# Changing a minibinder against endoribonuclease YbeY

The starting design was a 67-residue helical minibinder that lay across a strand surface and an adjoining loop of its target, endoribonuclease YbeY from Alkalilimnicola ehrlichii. All structures and binding effects described here came from computation rather than measurement.

Target sequence: MTAAVNDAPALDLEVQYVVAWRAGLPPEAAFRRWVSAALAAGGHTGPAALAVRVVDKAEGRRLNHDYRGRDYPTNVLSFPFEAPPGLDEPLPELGDLVICAPVVEREAREQGKPEADHWAHLVVHGVLHLLGYDHEAAEEAEAMEGLERRILAGLGIADPYRLDEQ

Starting binder sequence: QIKSFEEANILEKYAAQHLLRVFESKKYGHLIDKVMEEYGFDPEKYNFEEKIMLIAMKAGEKLKVKV

This is the structural model for those sequences.
């Protein structure tokens, strides 16, 4: 890729494969495409920096227990970065996603969807959390899910919230 | 009192990695002492790496992980 063909805001994405395998996992280009789509639709207009960490069940369980009090691996954890006080401008740093690959694989199988589609959904979901979207209230949940559907449709991915219509 | 990077928990390590990129940059590097003062630290007492870790520890105190 050359700078002459890229008019999108700069994205500094680091993908860390903290697992013993790579076969079947999305390549870095896929993560970049999904993150970029979520940033654009989520209203982020400046430079962005974040890391995505792909972990196994043991690490996913440990982090979910340590930071959410739940003793099982969950599919994605979002660790927002909070800018320190005293800065005049927004920082590009958004935070980190931790995604548990075996959980993604199991859920995709259980839901009868391609693994890549489920990876994309969870990445988009996690990025929206880093941008400050939430789903604690019903109104927030409807807004966040609607945005997720639109982003995924633009990526050619079926609506994850209406599985029985397929 | 000040944790080394190796002693930091994962939230503090993640924050420290982002803060390093921010304060090593030309755009924001000159602001690290202002941030130290906003958190109540005397910047003259600490080197750059110590400042990063103190700021990271403060950031970790209020972080909420989302799913």
């Amino acid at each position: 890729m050359t700078a002459a063909v890229n008019d999108a805001p700069a994205l500094d994405l680091e993908v860390q494969y903290v697992v013993a395998w790579r076969a079947g996992l999305p390549p870095e280009a896929a993560f970049r495409r999904w993150v970029s789509a979520a940033l654009a639709a989520g209203g982020h207009t400046g430079p962005a920096a974040l890391a995505v960490r792909v972990v196994d069940k043991a690490e996913g369980r440990r982090l979910n227990h340590d930071y959410r009090g739940r003793d099982y691996p969950t599919n994605v954890l979002s660790f927002p970065f909070e800018a320190p006080p005293g800065l005049d401008e927004p920082l590009p740093e958004l935070g980190d996603l931790v995604i548990c690959a075996p959980v993604v694989e199991r859920e995709a199988r259980e839901q009868g969807k391609p693994e890549a589609d489920h990876w994309a959904h969870l990445v988009v979901h996690g990025v929206l959390h880093l941008l400050g979207y939430d789903h604690e209230a019903a109104e927030e949940a409807e807004a966040m899910e609607g945005l997720e559907r639109r982003i995924l449709a633009g990526l050619g991915i079926a609506d994850p919230y209406r599985l029985d219509e397929q | 009192q000040i944790k080394s990077f190796e002693e930091a928990n994962i939230l503090e390590k993640y924050a420290a990695q982002h803060l390093l990129r921010v304060f090593e940059s030309k755009k924001y590097g000159h602001l690290i002492d202002k941030v130290m003062e906003e958190y109540g630290f005397d910047p003259e007492k600490y080197n750059f790496e110590e400042k990063i870790m103190l700021i990271a520890m403060k950031a970790g105190e209020k972080l909420k992980v989302k799913v």

On the binder's first helix, Ile10 and Leu11 rested against target Tyr67, Tyr14 covered target Phe79 and Val98, and His18 hydrogen-bonded to target Glu93 and Asp96. The second helix met the target loop running from Pro84 to Leu87. The binder's tail paired its backbone with target Ser78 and ended at Val67, whose backbone hydrogen-bonded to target His125, His129 and His135.

Each variant was compared with the baseline, meaning the best design up to that point.

## Variant 1: G60A

G60A, in the third helix, was predicted to boost binding. Neither glycine nor alanine made lasting contact with the target, so the interface did not explain the gain. Alanine favors helices more than glycine does and may have steadied the fold. The change entered the baseline.

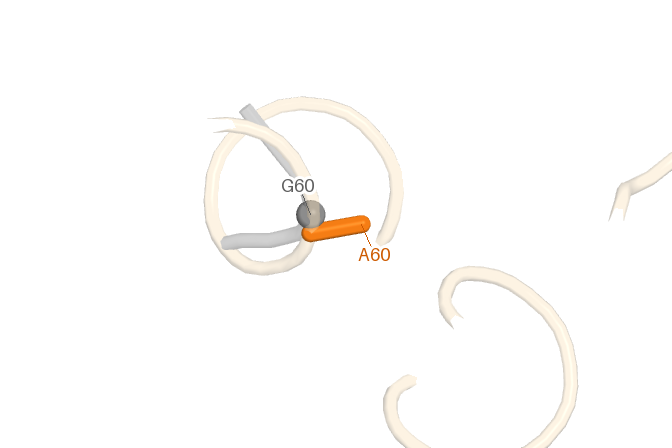
G60A, with the old residue in gray and the new in orange; target residues, blue in close-ups, are too distant to appear here. Dashes in these pictures mark polar contacts in a single prediction; a bond that most other predictions lack is treated as absent in the text.

## Variant 2: L19F/F23Y/L31F

Predicted affinity decreased sharply with L19F/F23Y/L31F, and the variant was discarded. Binder position 19 kept target Phe81 but lost Pro84, position 31 moved from target Leu87 to Glu89, and position 23 only grazed the target in either form. Polar links to target Tyr67, Gly95 and Glu89 also disappeared. The larger side chains may have spoiled the fit against the loop, though no single change could be blamed.

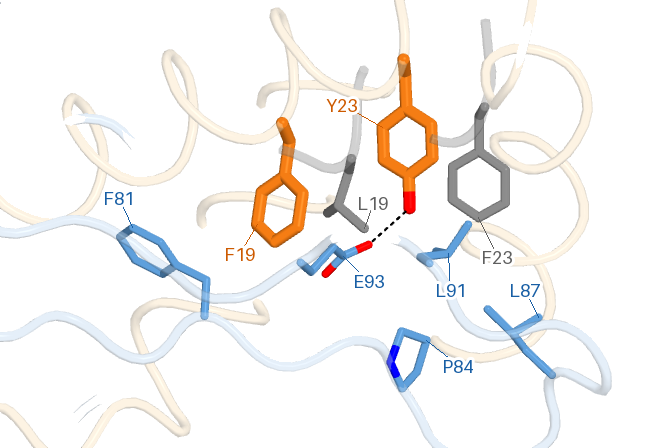
L19F and F23Y beside target Phe81, Pro84, Leu87 and Leu91.

## Variant 3: Y14F

Y14F was predicted to be harmless, but offered no gain and was not kept. Phenylalanine touched the same target residues as tyrosine: Arg53, Phe79, Asp96 and Val98. This suggested that the ring did the work and the hydroxyl was dispensable.

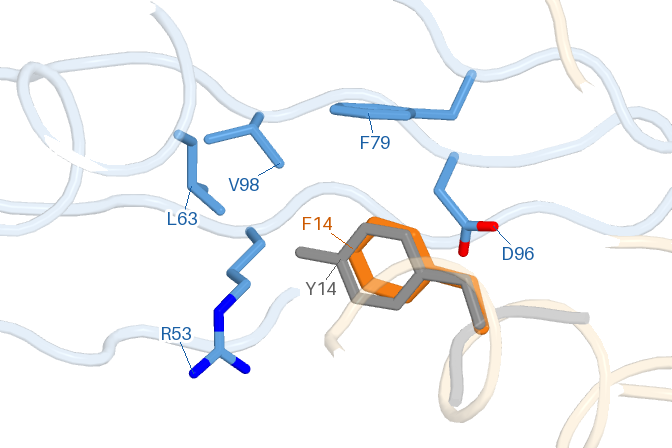
Y14F among target Arg53, Phe79, Asp96 and Val98.

## Variant 4: Y14F/Q17I/L63M

The combination Y14F/Q17I/L63M was expected to enhance affinity, and all three changes were carried forward. Binder Phe14 stayed on target Phe79, Asp96 and Val98 but left Arg53, while Ile17 gave up glutamine's hydrogen bond to that arginine. In the binder's tail, Met63 retained target Phe79 but not Pro80.

These losses did not account for an improvement. Since Y14F alone had been neutral, the benefit probably involved one of the other changes or the combination.

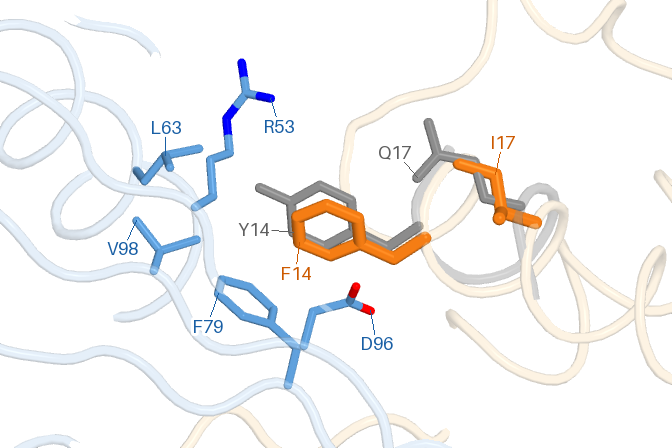
Y14F and Q17I with target Arg53, Phe79, Asp96 and Val98.

## Variant 5: Y28I

Y28I left predicted affinity about the same, so tyrosine stayed. From the loop after the binder's first helix, Tyr28 had hydrogen-bonded to target Glu89 and leaned on Leu91. Isoleucine met target Leu87 instead, a nonpolar contact that may have offset those losses.

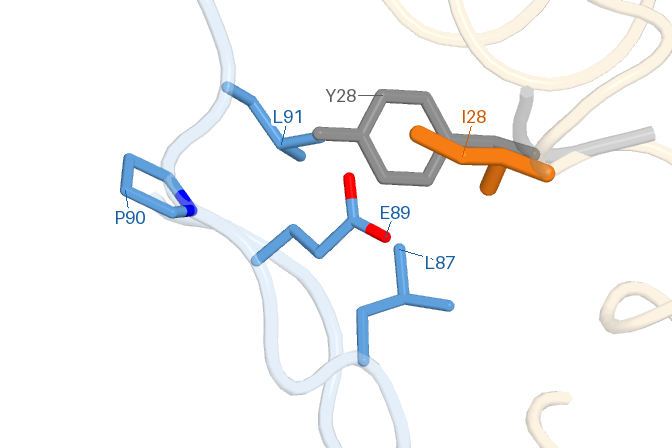
Y28I near target Leu87, Glu89 and Leu91.

## Variant 6: F14R

The predicted effect of F14R was strongly negative, and the baseline kept Phe14. Arginine formed a salt bridge with target Asp96 but abandoned Phe79 and Val98. A charge pair was apparently a poor substitute for a ring covering this hydrophobic patch, perhaps because charged groups pay a price for shedding water.

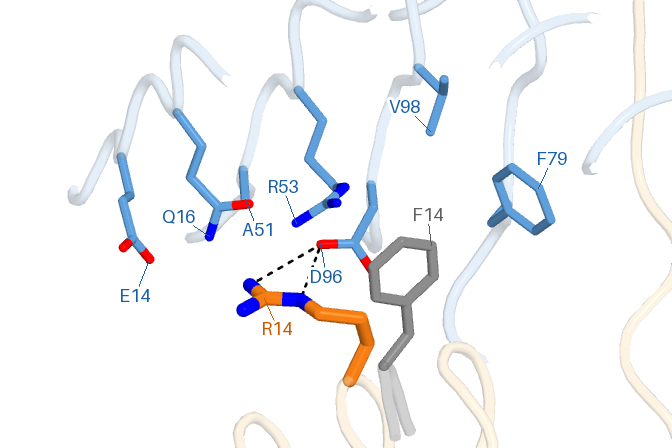
F14R with target Arg53, Phe79, Asp96 and Val98.

## Variant 7: R21K/I32E/E38K

R21K/I32E/E38K had little predicted effect and was not adopted. Like the arginine before it, binder Lys21 paired with target Asp12 and touched Glu93, though the salt bridge to Glu93 was gone. Position 32 had no stable target partner before or after. Position 38 lay against target Pro85 with either charge, suggesting that this contact relied on the side chain's carbon atoms.

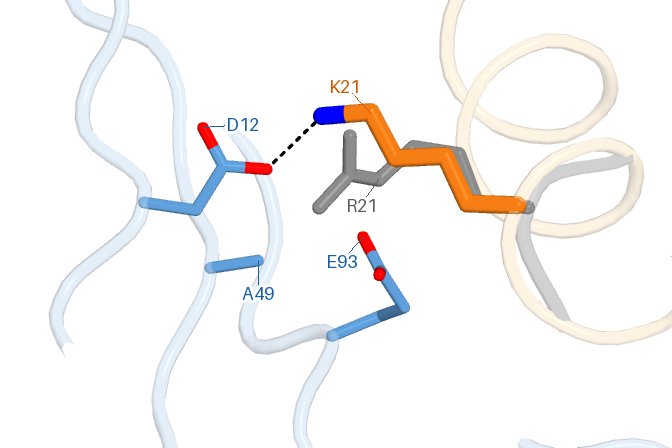
R21K beside target Asp12, Ala49 and Glu93.

## Variant 8: F14K/R21N/V35D

F14K/R21N/V35D was predicted to diminish binding greatly and was dropped. The binder could not be placed reliably on the target, leaving its new contacts unknown. The changes removed the ring over target Phe79, the salt bridges to Asp12 and Glu93, and the valine against Pro84 and Leu87. Putting charges at two hydrophobic sites was a plausible cause, but the effects could not be separated.

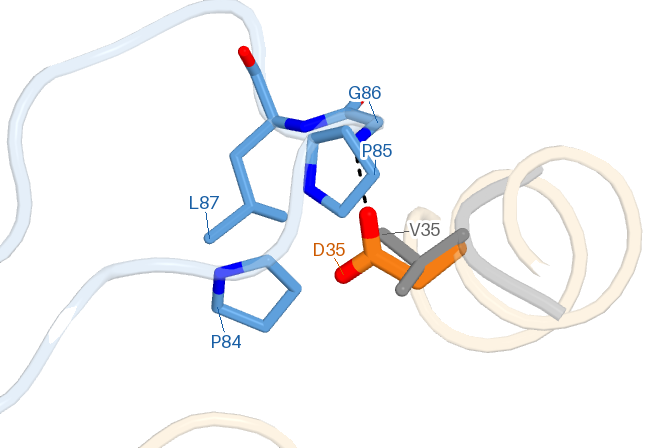
V35D with target Pro84, Pro85, Gly86 and Leu87.

## Variant 9: L11K/H18R/E38L

Predicted affinity held roughly steady with L11K/H18R/E38L, and the baseline stood. Binder Lys11 preserved leucine's contacts with target Tyr67 and Phe79. Arg18 exchanged histidine's hydrogen bonds for salt bridges to target Asp12, Glu14 and Glu93, while binder Arg21 lost its hold on Glu93. Position 38 shifted from target Pro85 to Pro84, Gly86 and Leu87. Gains and losses may have cancelled.

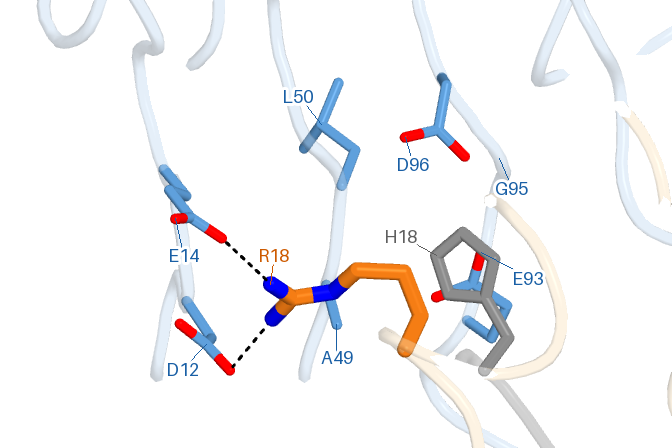
H18R among target Asp12, Glu14, Glu93 and Asp96.

## Variant 10: K27A

K27A was expected to leave affinity essentially unchanged and was not retained. Shortening this binder loop residue removed its salt bridge to target Glu89, and binder Tyr28 lost its hydrogen bond to the same glutamate. Both links seemed to be worth little, as is common where water competes for polar groups.

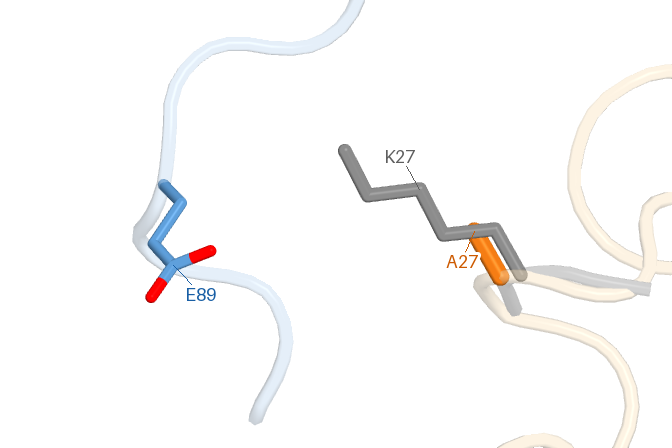
K27A and target Glu89.

## Variant 11: M63I

The predicted effect of M63I was neutral, so methionine remained. Both side chains rested on target Phe79, suggesting that this tail position could accommodate either a flexible or a branched hydrophobic residue.

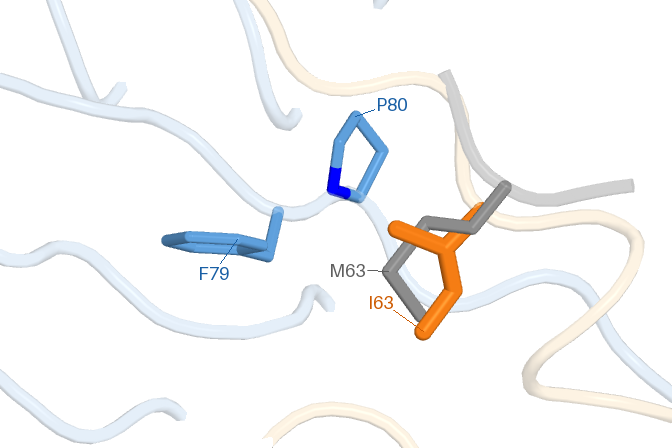
M63I next to target Phe79 and Pro80.

## Variant 12: K66Y

K66Y was predicted to be neither helpful nor harmful and was set aside. Tyrosine lost lysine's salt bridges to target Asp134 and Glu136 but lay against Pro80, His129 and Asp134. The backbone hydrogen bond to target Ser78 survived and may have held the tail in place with either side chain.

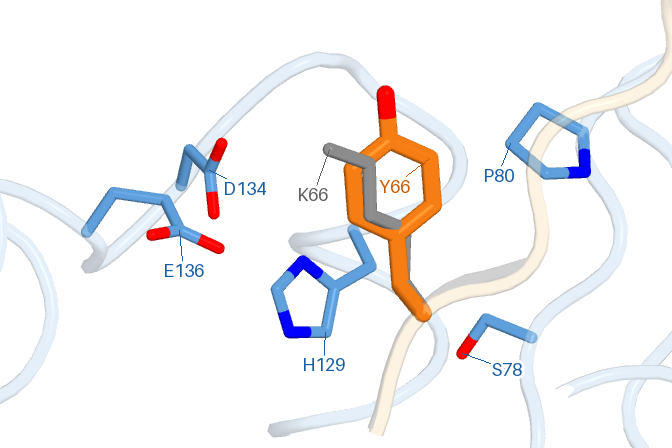
K66Y with target Ser78, Pro80, His129, Asp134 and Glu136.

## Variant 13: K27Y

With K27Y, predicted binding hardly moved, and lysine was retained. The salt bridge to target Glu89 vanished and tyrosine found no lasting partner. Like the alanine result, this implied that binder position 27 contributed little.

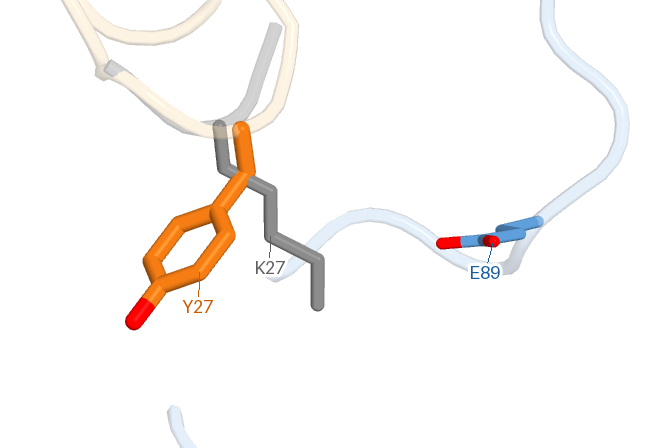
K27Y and target Glu89.

## Variant 14: V35Y

V35Y, in the second helix, was expected to reduce affinity and was rejected. Tyrosine kept valine's contacts with target Pro84 and Leu87 and added a hydrogen bond to the Pro85 backbone. However, binder Phe23 and Leu31 both lost touch with target Leu87. The bulky ring may have disturbed its neighbors more than the new bond could repay.

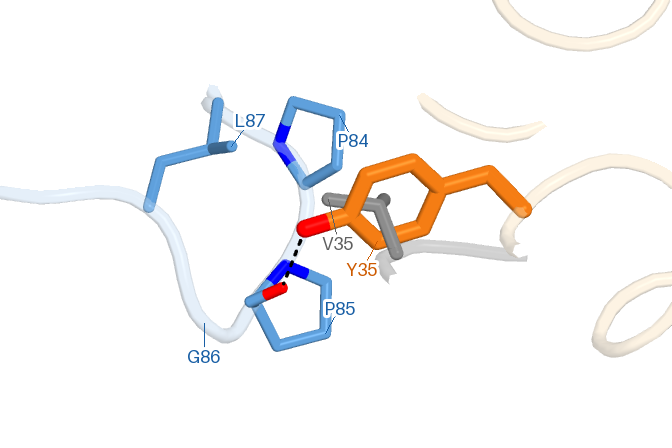
V35Y against target Pro84, Pro85, Gly86 and Leu87.

## Variant 15: L11D

Predicted affinity increased with L11D, which joined the baseline. Aspartate maintained leucine's contacts with target Tyr67 and Phe79 and hydrogen-bonded to Tyr67 through both side chain and backbone. Binder Ile10 lost its own backbone bond to that tyrosine but reached target Phe79, and binder Lys62 met target Glu82. A short hydrogen-bond acceptor probably suited this spot because tyrosine offers a hydroxyl as well as a ring.

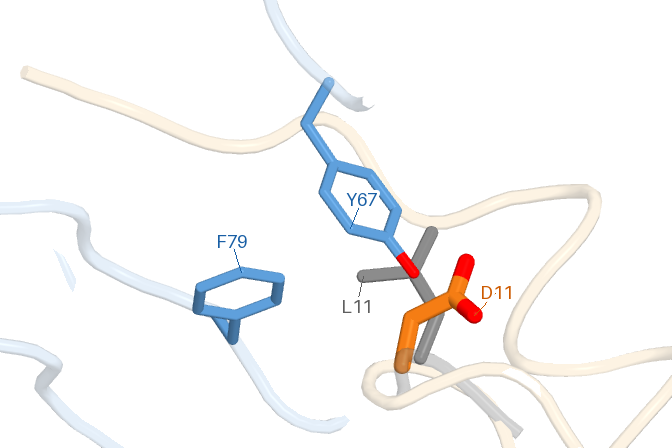
L11D beside target Tyr67 and Phe79.

## Variant 16: Y39W

Y39W was predicted to be very harmful and was not kept. Binder Tyr39 had rested on target Pro84 and Pro85, whereas tryptophan met Phe81 and Pro84, and the whole binder shifted. Despite some new contacts elsewhere, binder Ile10 came away from target Leu63, Tyr67 and Phe79. The larger ring apparently could not fit without dislodging part of the first helix.

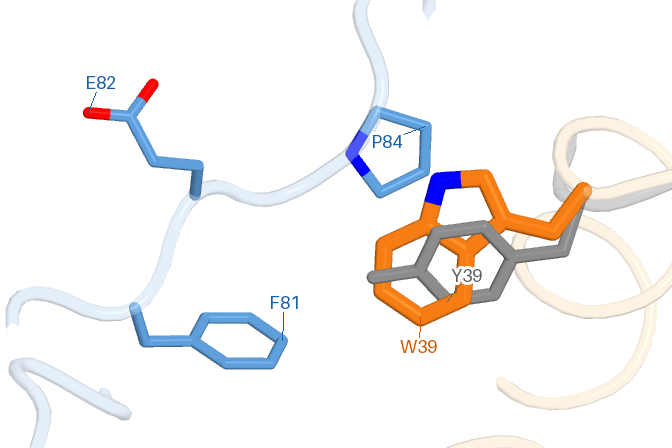
Y39W with target Phe81, Glu82 and Pro84, the old binder superimposed on the new pose.

## The final design: L11D/Y14F/Q17I/G60A/L63M

The best design combined the changes from variants 1, 4 and 15. Its interface was modelled with confidence, and it was predicted to bind far better than the starting design.

Final binder sequence: QIKSFEEANIDEKFAAIHLLRVFESKKYGHLIDKVMEEYGFDPEKYNFEEKIMLIAMKAAEKMKVKV

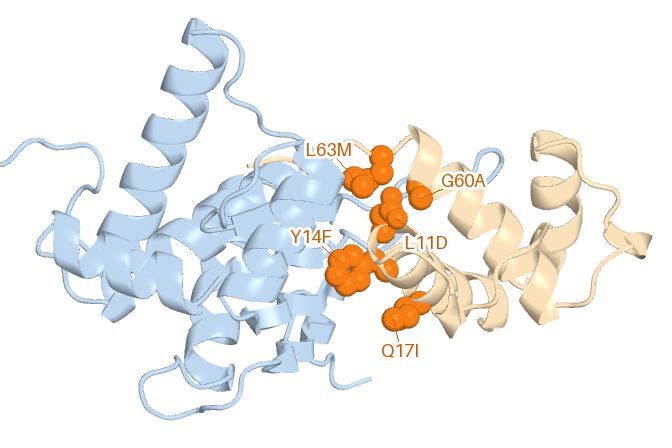
The final complex, with the target in pale blue, the binder in pale orange and side chains that differ from the start as orange spheres.

## What the predictions favored against YbeY

On the binder's first helix, the predictions favored an aromatic ring at position 14 over target Phe79 and Val98, and aspartate at 11 bonding to target Tyr67, with Ile10 alongside. Positions 18 and 21 faced acidic target residues and suited hydrogen-bonding or positive side chains.

Along the target loop around Pro84 and Leu87, the preferred binder residues remained Leu19, Leu31, Val35 and Tyr39. In the tail, hydrophobic residues at 63 and 65 covered target Phe79, while the backbone engaged target Ser78 and the histidine cluster. Away from the interface, alanine was favored over glycine at binder position 60. Positions 27, 28, 38 and 66 tolerated the replacements tried.

The predictions argued against a positive charge at binder position 14 and against extra bulk at 35 or 39. Larger rings at 19, 23 and 31 and aspartate at 35 also looked unfavorable, though they were tested only in combinations. A new salt bridge or hydrogen bond did not appear to help when it came at the expense of the main hydrophobic packing.